Client: The site on this DUF2004 domain-containing protein is an exposed strand edge beside a helix, so a binder must satisfy backbone hydrogen bonds while accommodating both greasy and charged side chains.

The target is: MDISAVIGEELLAVEFVQDFLQLRFSTPLFILYDWPHVLHTDYSVAYGEPDYRNALCALIGETVSEASLEEGAALTIEFSNGVVLGLSLREEDVDSPVSGSYSETGDPTDAEEF

The starting minibinder, of 71 residues, is: SEKVKVTLGNLFLHAMKEVAKKIKNPNRITVKREGDIVRVIFDAVEDGIPKSITLIFHLDENGELTLIAEQ

Predicted starting complex, target first:
């Protein structure tokens, strides 16, 4: 899946819904049913750790420098400050056929599932 | 005087404490930045009635957030 439209976009909002996470960029939108790791140079923060929600919110205002989505492998979003959001899409790591969706336009009705 | 500085890195915990008496089970929490303004929006449905509380923070040049309004 081509998500290159998110490159150069600013993360504007993080939305914590009971069953999922939404990442709102200037135009693109991700809806994630699994929780990405927040990867720093020397450490990472996983869902369930005390700082997880704060670690996500710290990315608000940061710009995407690189992004890729390889189905069956990973979703990766790197910000210009060097922090990476990583979500495994490997068969052994997923519990359902859908891990999330991506809308290049920001409209969830136009979103493509992955 | 002992003050805990509020930043984007600890905002979620402080915002939850601010609204704990008014909303018990939010079903959506949004943290959103527009320039110098950061909004934390708590949405809930309690007894079939939608509720929403927005905390409005000003973000200064040092990365410190100050609560300036509640709506």
């Amino acid at each position: 899946m081509d998500i290159s439209a998110v490159i150069g976009e600013e993360l504007l909002a993080v939305e914590f819904v009971q069953d999922f996470l939404q990442l709102r960029f200037s135009t693109p939108l991700f809806i994630l049913y699994d929780w990405p790791h927040v990867l720093h140079t020397d450490y990472s923060v996983a869902y369930g750790e005390p700082d997880y929600r704060n670690a996500l919110c710290a990315l608000i205002g940061e710009t995407v420098s690189e992004a890729s989505l390889e189905e069956g492998a990973a979703l990766t979003i790197e910000f210009s400050n060097g922090v990476v959001l990583g979500l495994s899409l490997r068969e052994e790591d997923v519990d359902s056929p859908v891990s999330g969706s991506y809308s290049e336009t920001g409209d969830p009705t136009d979103a493509e599932e992955f | 005087s002992e003050k805990v500085k509020v930043t984007l890195g600890n905002l979620f915990l402080h915002a939850m404490k601010e609204v704990a008496k008014k909303i018990k089970n939010p079903n959506r929490i949004t943290v959103k930045r527009e320039g110098d303004i950061v909004r934390v929006i708590f949405d809930a449905v309690e007894d079939g009635i939608p509720k929403s509380i927005t905390l409005i923070f000003h973000l200064d040049e040092n990365g410190e957030l100050t609560l300036i309004a509640e709506q």

How do they meet?

Consultant: Every structure and outcome here is computed, and none has been checked by experiment. The binder's first strand, through residues 27 to 33, pairs with the target's strand edge. Phe12, in the binder's first helix, rests against target Phe16 and Arg53.

Client: What does Arg33 to Lys do on that binder strand?

Consultant: Predicted affinity increases. Lys33 keeps arginine's backbone bond to target Leu12 and its contact with Ile60, adding a salt bridge to target Glu10 and contact with Gly61. The shorter side chain may place its charge better. Although binder Asn27 loses a backbone bond to target Gln18, this mutant becomes the best design so far.

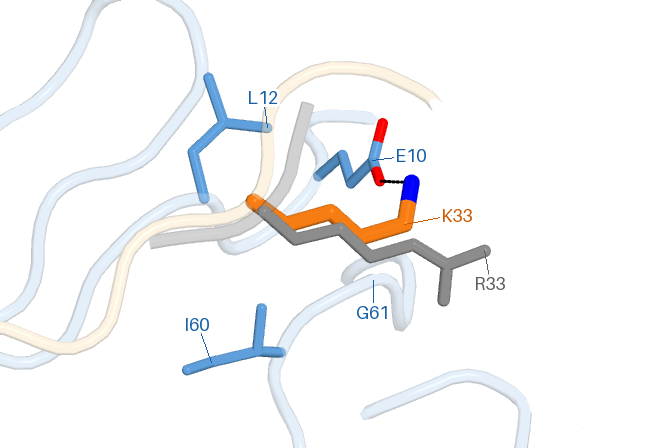
Arg33 to Lys, with the old side chain gray, the new one orange, and target Glu10, Leu12, Ile60 and Gly61 blue. Throughout, dashed lines are the polar contacts of just the one model drawn; the text counts only contacts that most of the models share.

Client: What about Lys33 to Leu, with Leu8 to Ile in a binder loop?

Consultant: Predicted affinity decreases sharply. Leu33 cannot form the salt bridge to target Glu10, and residue 8 shifts from target Ile60 to Ala58. Either change could be responsible, and neither is kept.

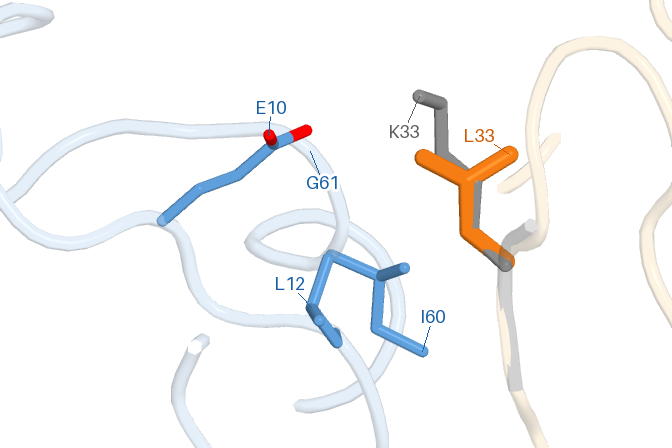
Lys33 to Leu beside target Glu10, Leu12, Ile60 and Gly61.

Client: And Arg28 to Tyr with Lys32 to Ile, both on the pairing strand?

Consultant: Predicted affinity is about the same. Tyr28 trades a salt bridge with target Glu15 for a hydrogen bond and touches target Val17, perhaps an even exchange. Ile32 meets target Ala13 as lysine does. The best design so far stands.

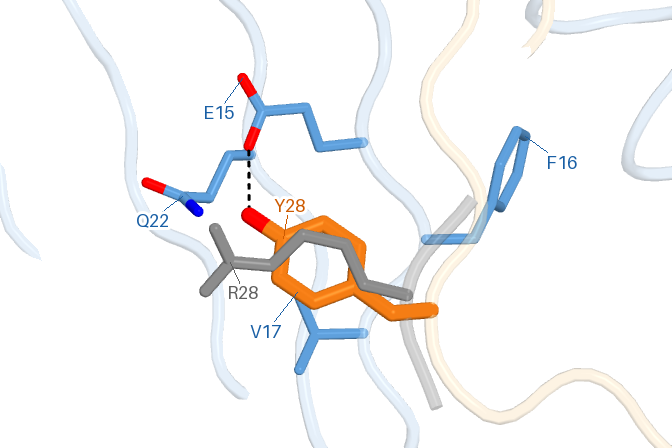
Arg28 to Tyr near target Glu15, Phe16 and Val17.

Client: How do the loop replacements Gly9 to Ala and Ile23 to Met fare?

Consultant: Predicted affinity is higher, and both carry forward. Residue 9 keeps its backbone bond to target Asn54, while residue 23 has no lasting target contact in either form. Binder Phe12 now reaches target Cys57, and binder Leu13 gains packing and a backbone bond with Asn54. Alanine may steady the loop by being less flexible than glycine, though its effect is not isolated.

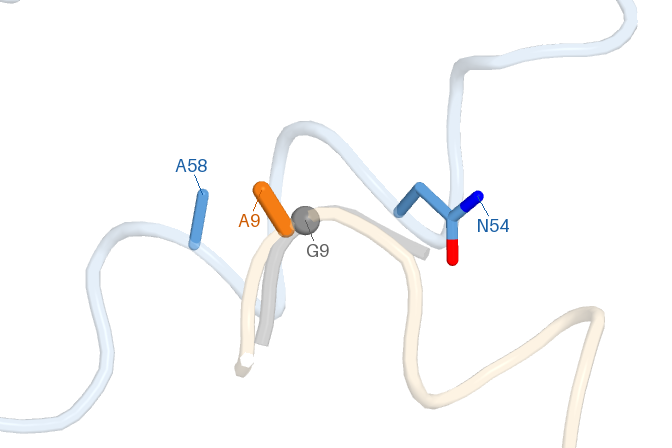
Gly9 to Ala beside target Asn54 and Ala58.

Client: Does Asn10 to Ser, next along the loop, matter?

Consultant: Predicted affinity hardly moves. Both side chains only graze target Asn54, so there seems little to gain or lose. Asn10 stays.

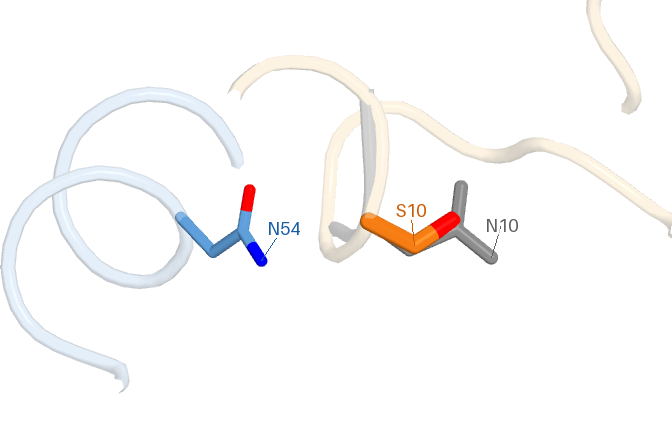
Asn10 to Ser near target Asn54.

Client: Suppose the binder takes Phe12 to Met and Lys33 to Arg?

Consultant: Predicted affinity is far lower. Met12 still meets target Phe16 and Arg53, but no longer lies against Asn54 and Cys57, and binder Ala9 and Leu13 lose their bonds to Asn54. A flexible chain may fill this space less well than a flat ring. Arg33 also gives up the bridge to target Glu10, so the blame cannot be assigned.

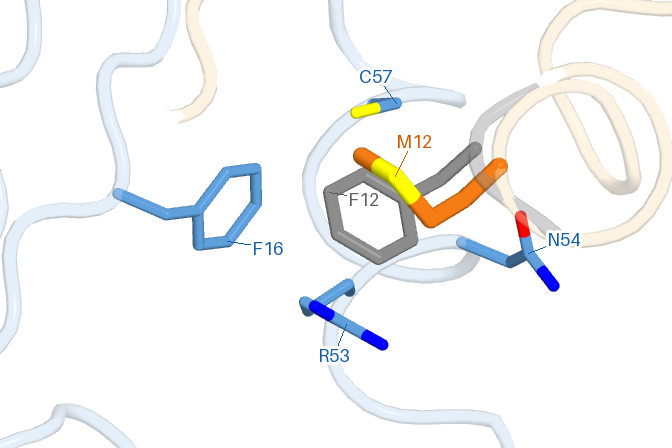
Phe12 to Met among target Phe16, Arg53, Asn54 and Cys57.

Client: At the same positions, what of Phe12 to Asp and Lys33 to Trp?

Consultant: There is a large decrease in predicted affinity, and no reliable binding pose emerges. Plausibly, aspartate puts a charge where the ring covered target Phe16, while tryptophan removes the partner for target Glu10.

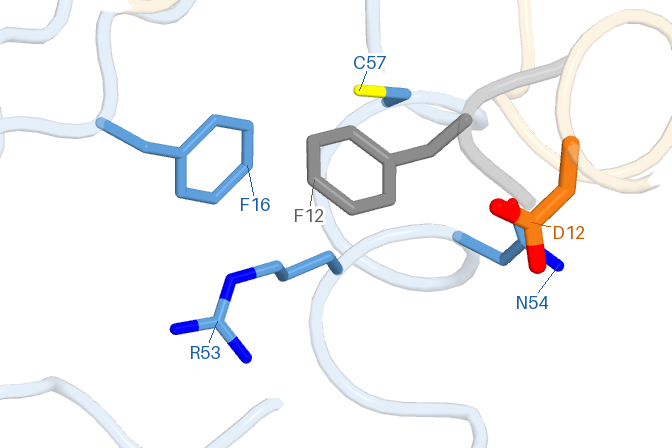
Phe12 to Asp, laid onto the earlier design's pose, with target Phe16, Arg53, Asn54 and Cys57.

Client: How about Leu11 to Val and Phe12 to Tyr in the helix?

Consultant: Predicted affinity is essentially unchanged, and neither is adopted. Tyr12 stays against target Phe16 and Arg53 and hydrogen-bonds to Arg53, which may offset lost contacts with Asn54 and Cys57. Residue 11 goes from brushing target Asn54 to no steady contact. Another aromatic ring appears acceptable at binder position 12.

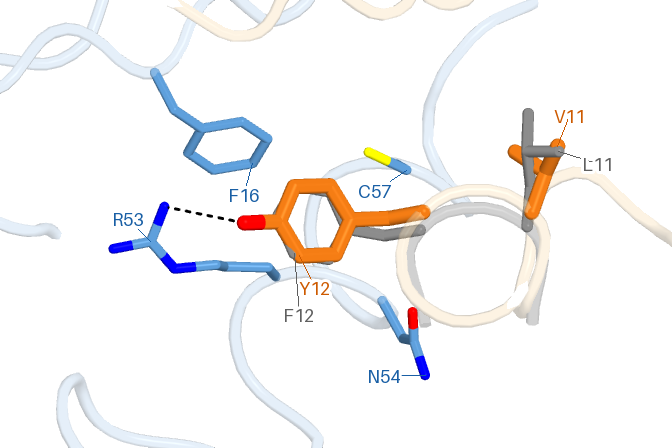
Phe12 to Tyr and Leu11 to Val with target Phe16, Arg53, Asn54 and Cys57.

Client: What happens with Ala9 to Tyr in the loop and Val31 to Gln in the strand?

Consultant: Predicted affinity decreases greatly, and the mutant cannot be placed with confidence. Val31 normally pairs with target Val14 and nestles against Cys57 and Ile60, a greasy spot that probably disfavors a polar amide. Tyrosine could also crowd the loop near target Asn54.

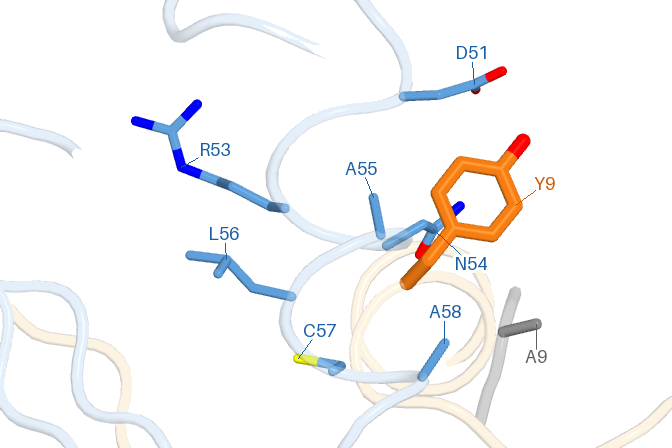
Ala9 to Tyr, laid onto the earlier design's pose, near target Arg53, Asn54, Cys57 and Ala58.

Client: And Lys33 to Gly alone?

Consultant: Predicted affinity is much lower. The backbone bond to target Leu12 survives, but the Glu10 salt bridge and Ile60 contact vanish. Binder Leu8 also leaves target Ile60, and binder Leu13 leaves Asn54. This single replacement shows that lysine offers more than backbone pairing, probably through charge, packing and a stiffer strand.

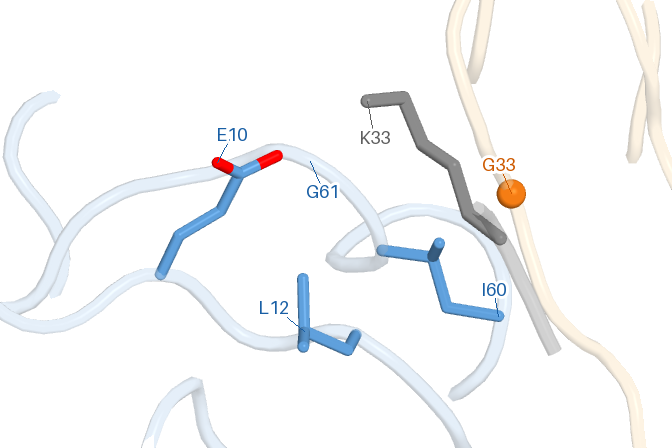
Lys33 to Gly beside target Glu10, Leu12, Ile60 and Gly61.

Client: What does Leu8 to Tyr do in the loop?

Consultant: It lowers predicted affinity steeply. Tyr8 lies against target Cys57 and Ala58 instead of Ile60, and binder Leu13 loses its hold on target Asn54. The ring may not fit where leucine sits, disturbing the nearby binder helix.

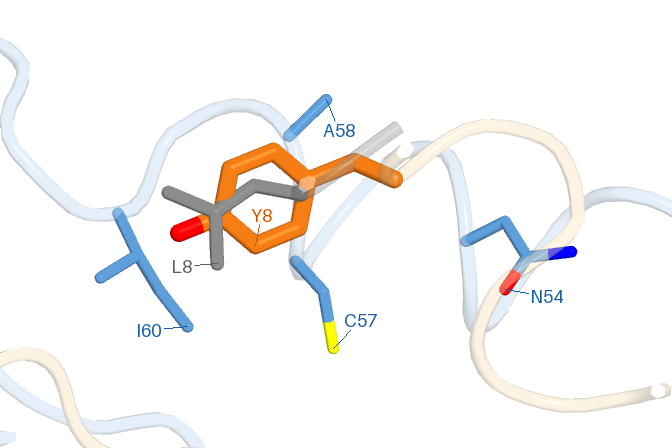
Leu8 to Tyr with target Asn54, Cys57, Ala58 and Ile60.

Client: Back on the strand, what about Thr30 to Ile?

Consultant: Predicted affinity holds level. Both branched side chains lean on target Glu15, suggesting that threonine's hydroxyl is dispensable. The best design so far keeps Thr30.

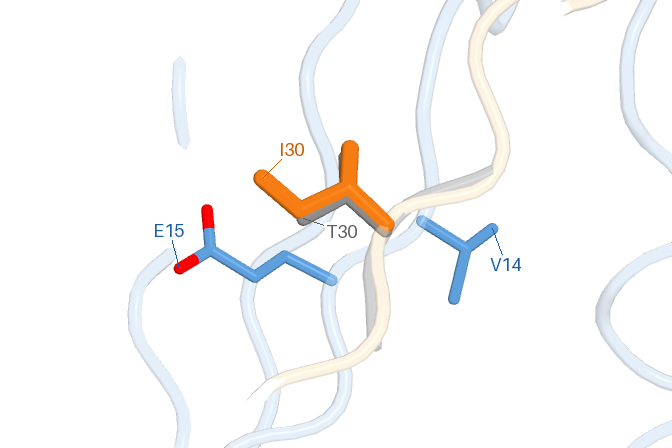
Thr30 to Ile beside target Val14 and Glu15.

Client: How does Leu13 to Gln in the helix fare alongside Val31 to Tyr?

Consultant: Predicted affinity is far lower, with no trustworthy pose to inspect. Tyrosine may be too large for valine's place against target Cys57 and Ile60, but an effect of Gln13 near target Asn54 cannot be excluded.

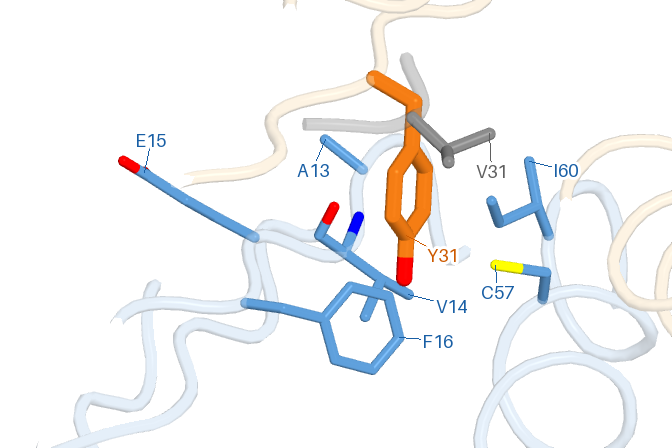
Val31 to Tyr, laid onto the earlier design's pose, near target Val14, Phe16, Cys57 and Ile60.

Client: What if Phe12 to Met comes with Asn27 to Tyr on the strand?

Consultant: Predicted affinity again decreases sharply. Residue 27 swaps packing against target Gln18 for a backbone bond. Met12 loses the ring's packing with target Asn54 and Cys57, and binder Ala9 and Leu13 let go of Asn54. Those losses recur in both Met12 mutants, which implicates methionine without isolating it.

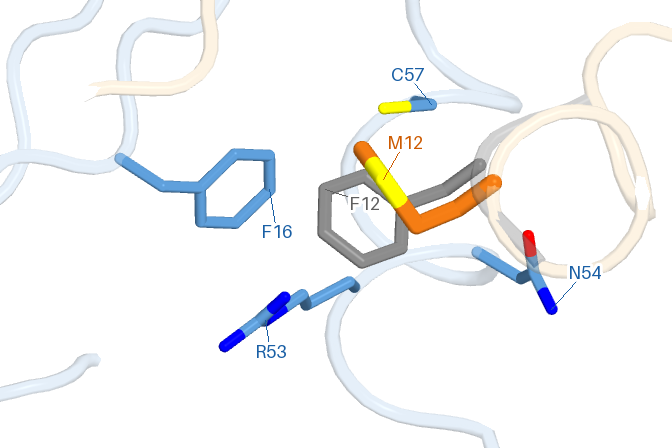
Phe12 to Met against target Phe16, Arg53, Asn54 and Cys57.

Client: And Leu13 to Asp with Met23 to Ile?

Consultant: Predicted affinity increases, making this the best design so far. Asp13 keeps the backbone bond to target Asn54 and replaces leucine's packing with a further hydrogen bond, although binder Ala9 loses its own bond there. A carboxylate suits the amide of Asn54 and is the likelier cause, since the restored Ile23 makes no steady target contact. Still, the two replacements are not separated.

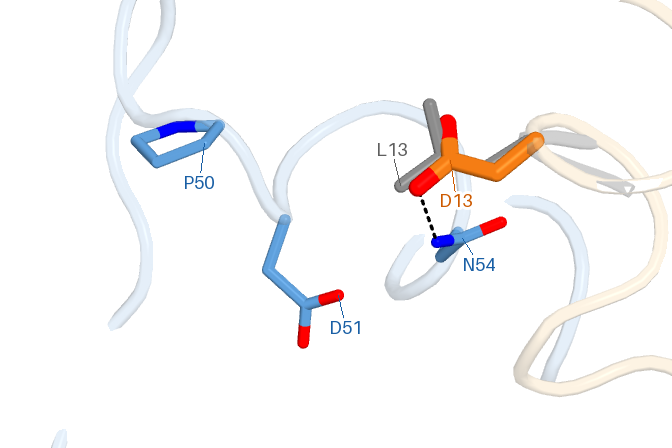
Leu13 to Asp near target Pro50, Asp51 and Asn54.

Client: On that background, what does Asn10 to Glu do in the binder loop?

Consultant: It leaves predicted affinity about where it is. Like asparagine, glutamate only skims target Asn54. Binder Ile29 gains contact with target Phe16 to no evident benefit, and Asn10 remains.

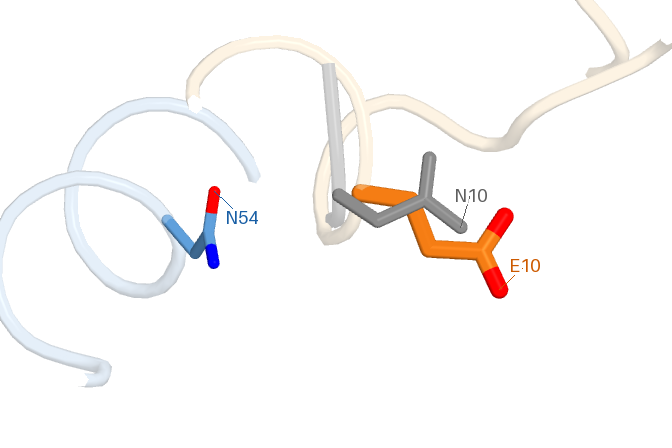
Asn10 to Glu near target Asn54.

Client: What about Asn10 to Tyr together with Phe12 to Gln?

Consultant: Predicted affinity is much lower. Tyr10 settles against target Asn54, and Gln12 hydrogen-bonds to it while still touching Arg53. However, residue 12 loses target Phe16 and Cys57, and binder Asp13 loses its backbone bond to Asn54. The new contacts seem a poor substitute for the ring at position 12.

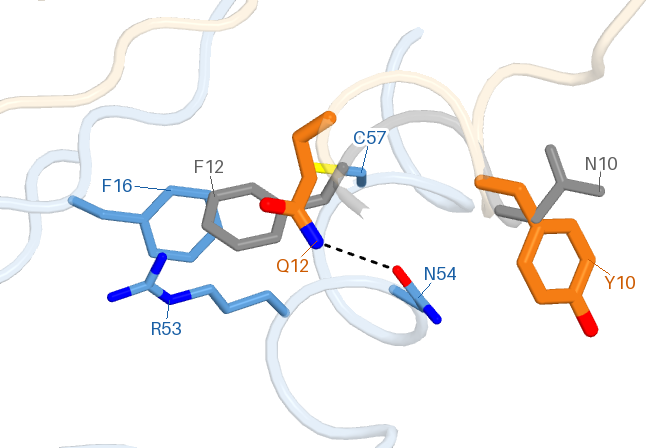
Phe12 to Gln and Asn10 to Tyr with target Phe16, Arg53, Asn54 and Cys57.

Client: How do Glu18 to Arg in the binder helix and Lys32 to Ile fare?

Consultant: There is no appreciable change in predicted affinity, so neither is kept. Binder residue 18 has no stable target contact with either charge, and residue 32 touches target Ala13 either way.

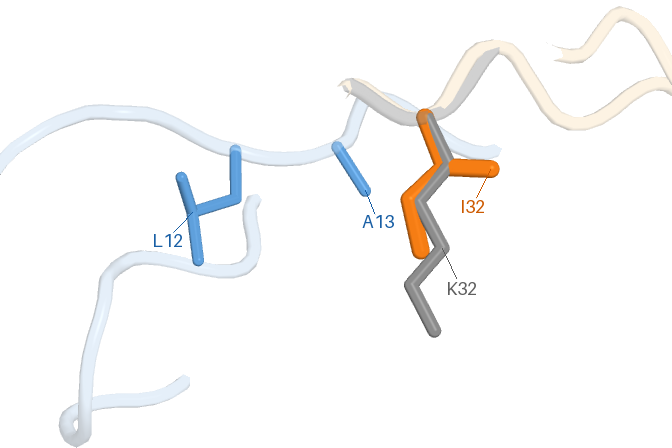
Lys32 to Ile beside target Leu12 and Ala13.

Client: And Leu11 to Phe, in the same helix?

Consultant: Predicted affinity decreases. Where leucine scarcely reaches target Asn54, Phe11 makes a backbone bond to it and contacts target Cys57. But binder Asp13 loses its hydrogen bonding to Asn54, so the added contacts may displace more valuable ones.

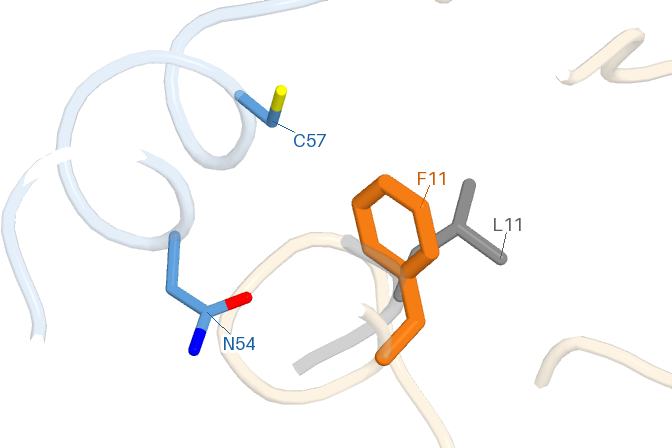
Leu11 to Phe near target Asn54 and Cys57.

Client: Which design ranks highest overall?

Consultant: The one carrying Gly9 to Ala, Leu13 to Asp and Arg33 to Lys. Its predicted affinity is far higher than the starting design's, and its interface is modelled with confidence.

Its sequence is: SEKVKVTLANLFDHAMKEVAKKIKNPNRITVKKEGDIVRVIFDAVEDGIPKSITLIFHLDENGELTLIAEQ

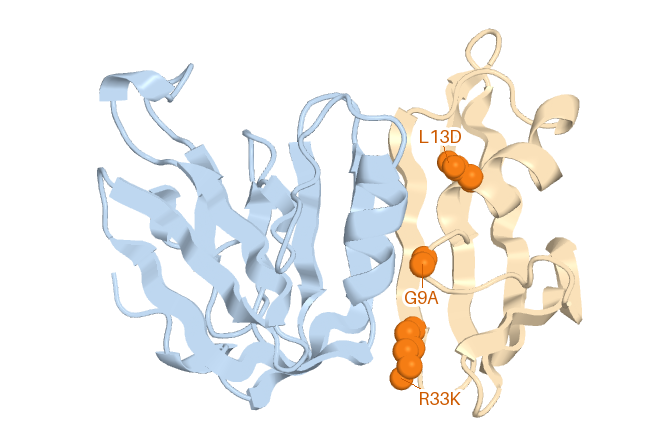
The whole final complex, with the target pale blue, the binder pale orange, and side chains that differ from the start as orange spheres.

Client: So what does this target want from a binder?

Consultant: The predictions favor a strand whose residues 29, 31 and 33 pair with the backbone of target Phe16, Val14 and Leu12. Along it, they favor compact, greasy Val31 against target Cys57 and Ile60, and Lys33 reaching target Glu10. From the binder's loop and helix, they favor Leu8 on target Ile60, a small alanine at 9, an aromatic ring at 12 against target Phe16 and Arg53, and Asp13 hydrogen-bonding to target Asn54. Binder positions 10, 18, 28, 30 and 32 appear more tolerant.

They disfavor glycine at binder position 33, tyrosine at 8 and phenylalanine at 11. On the less certain evidence of paired replacements, they also disfavor a nonaromatic residue at 12 and a polar or bulky one at 31.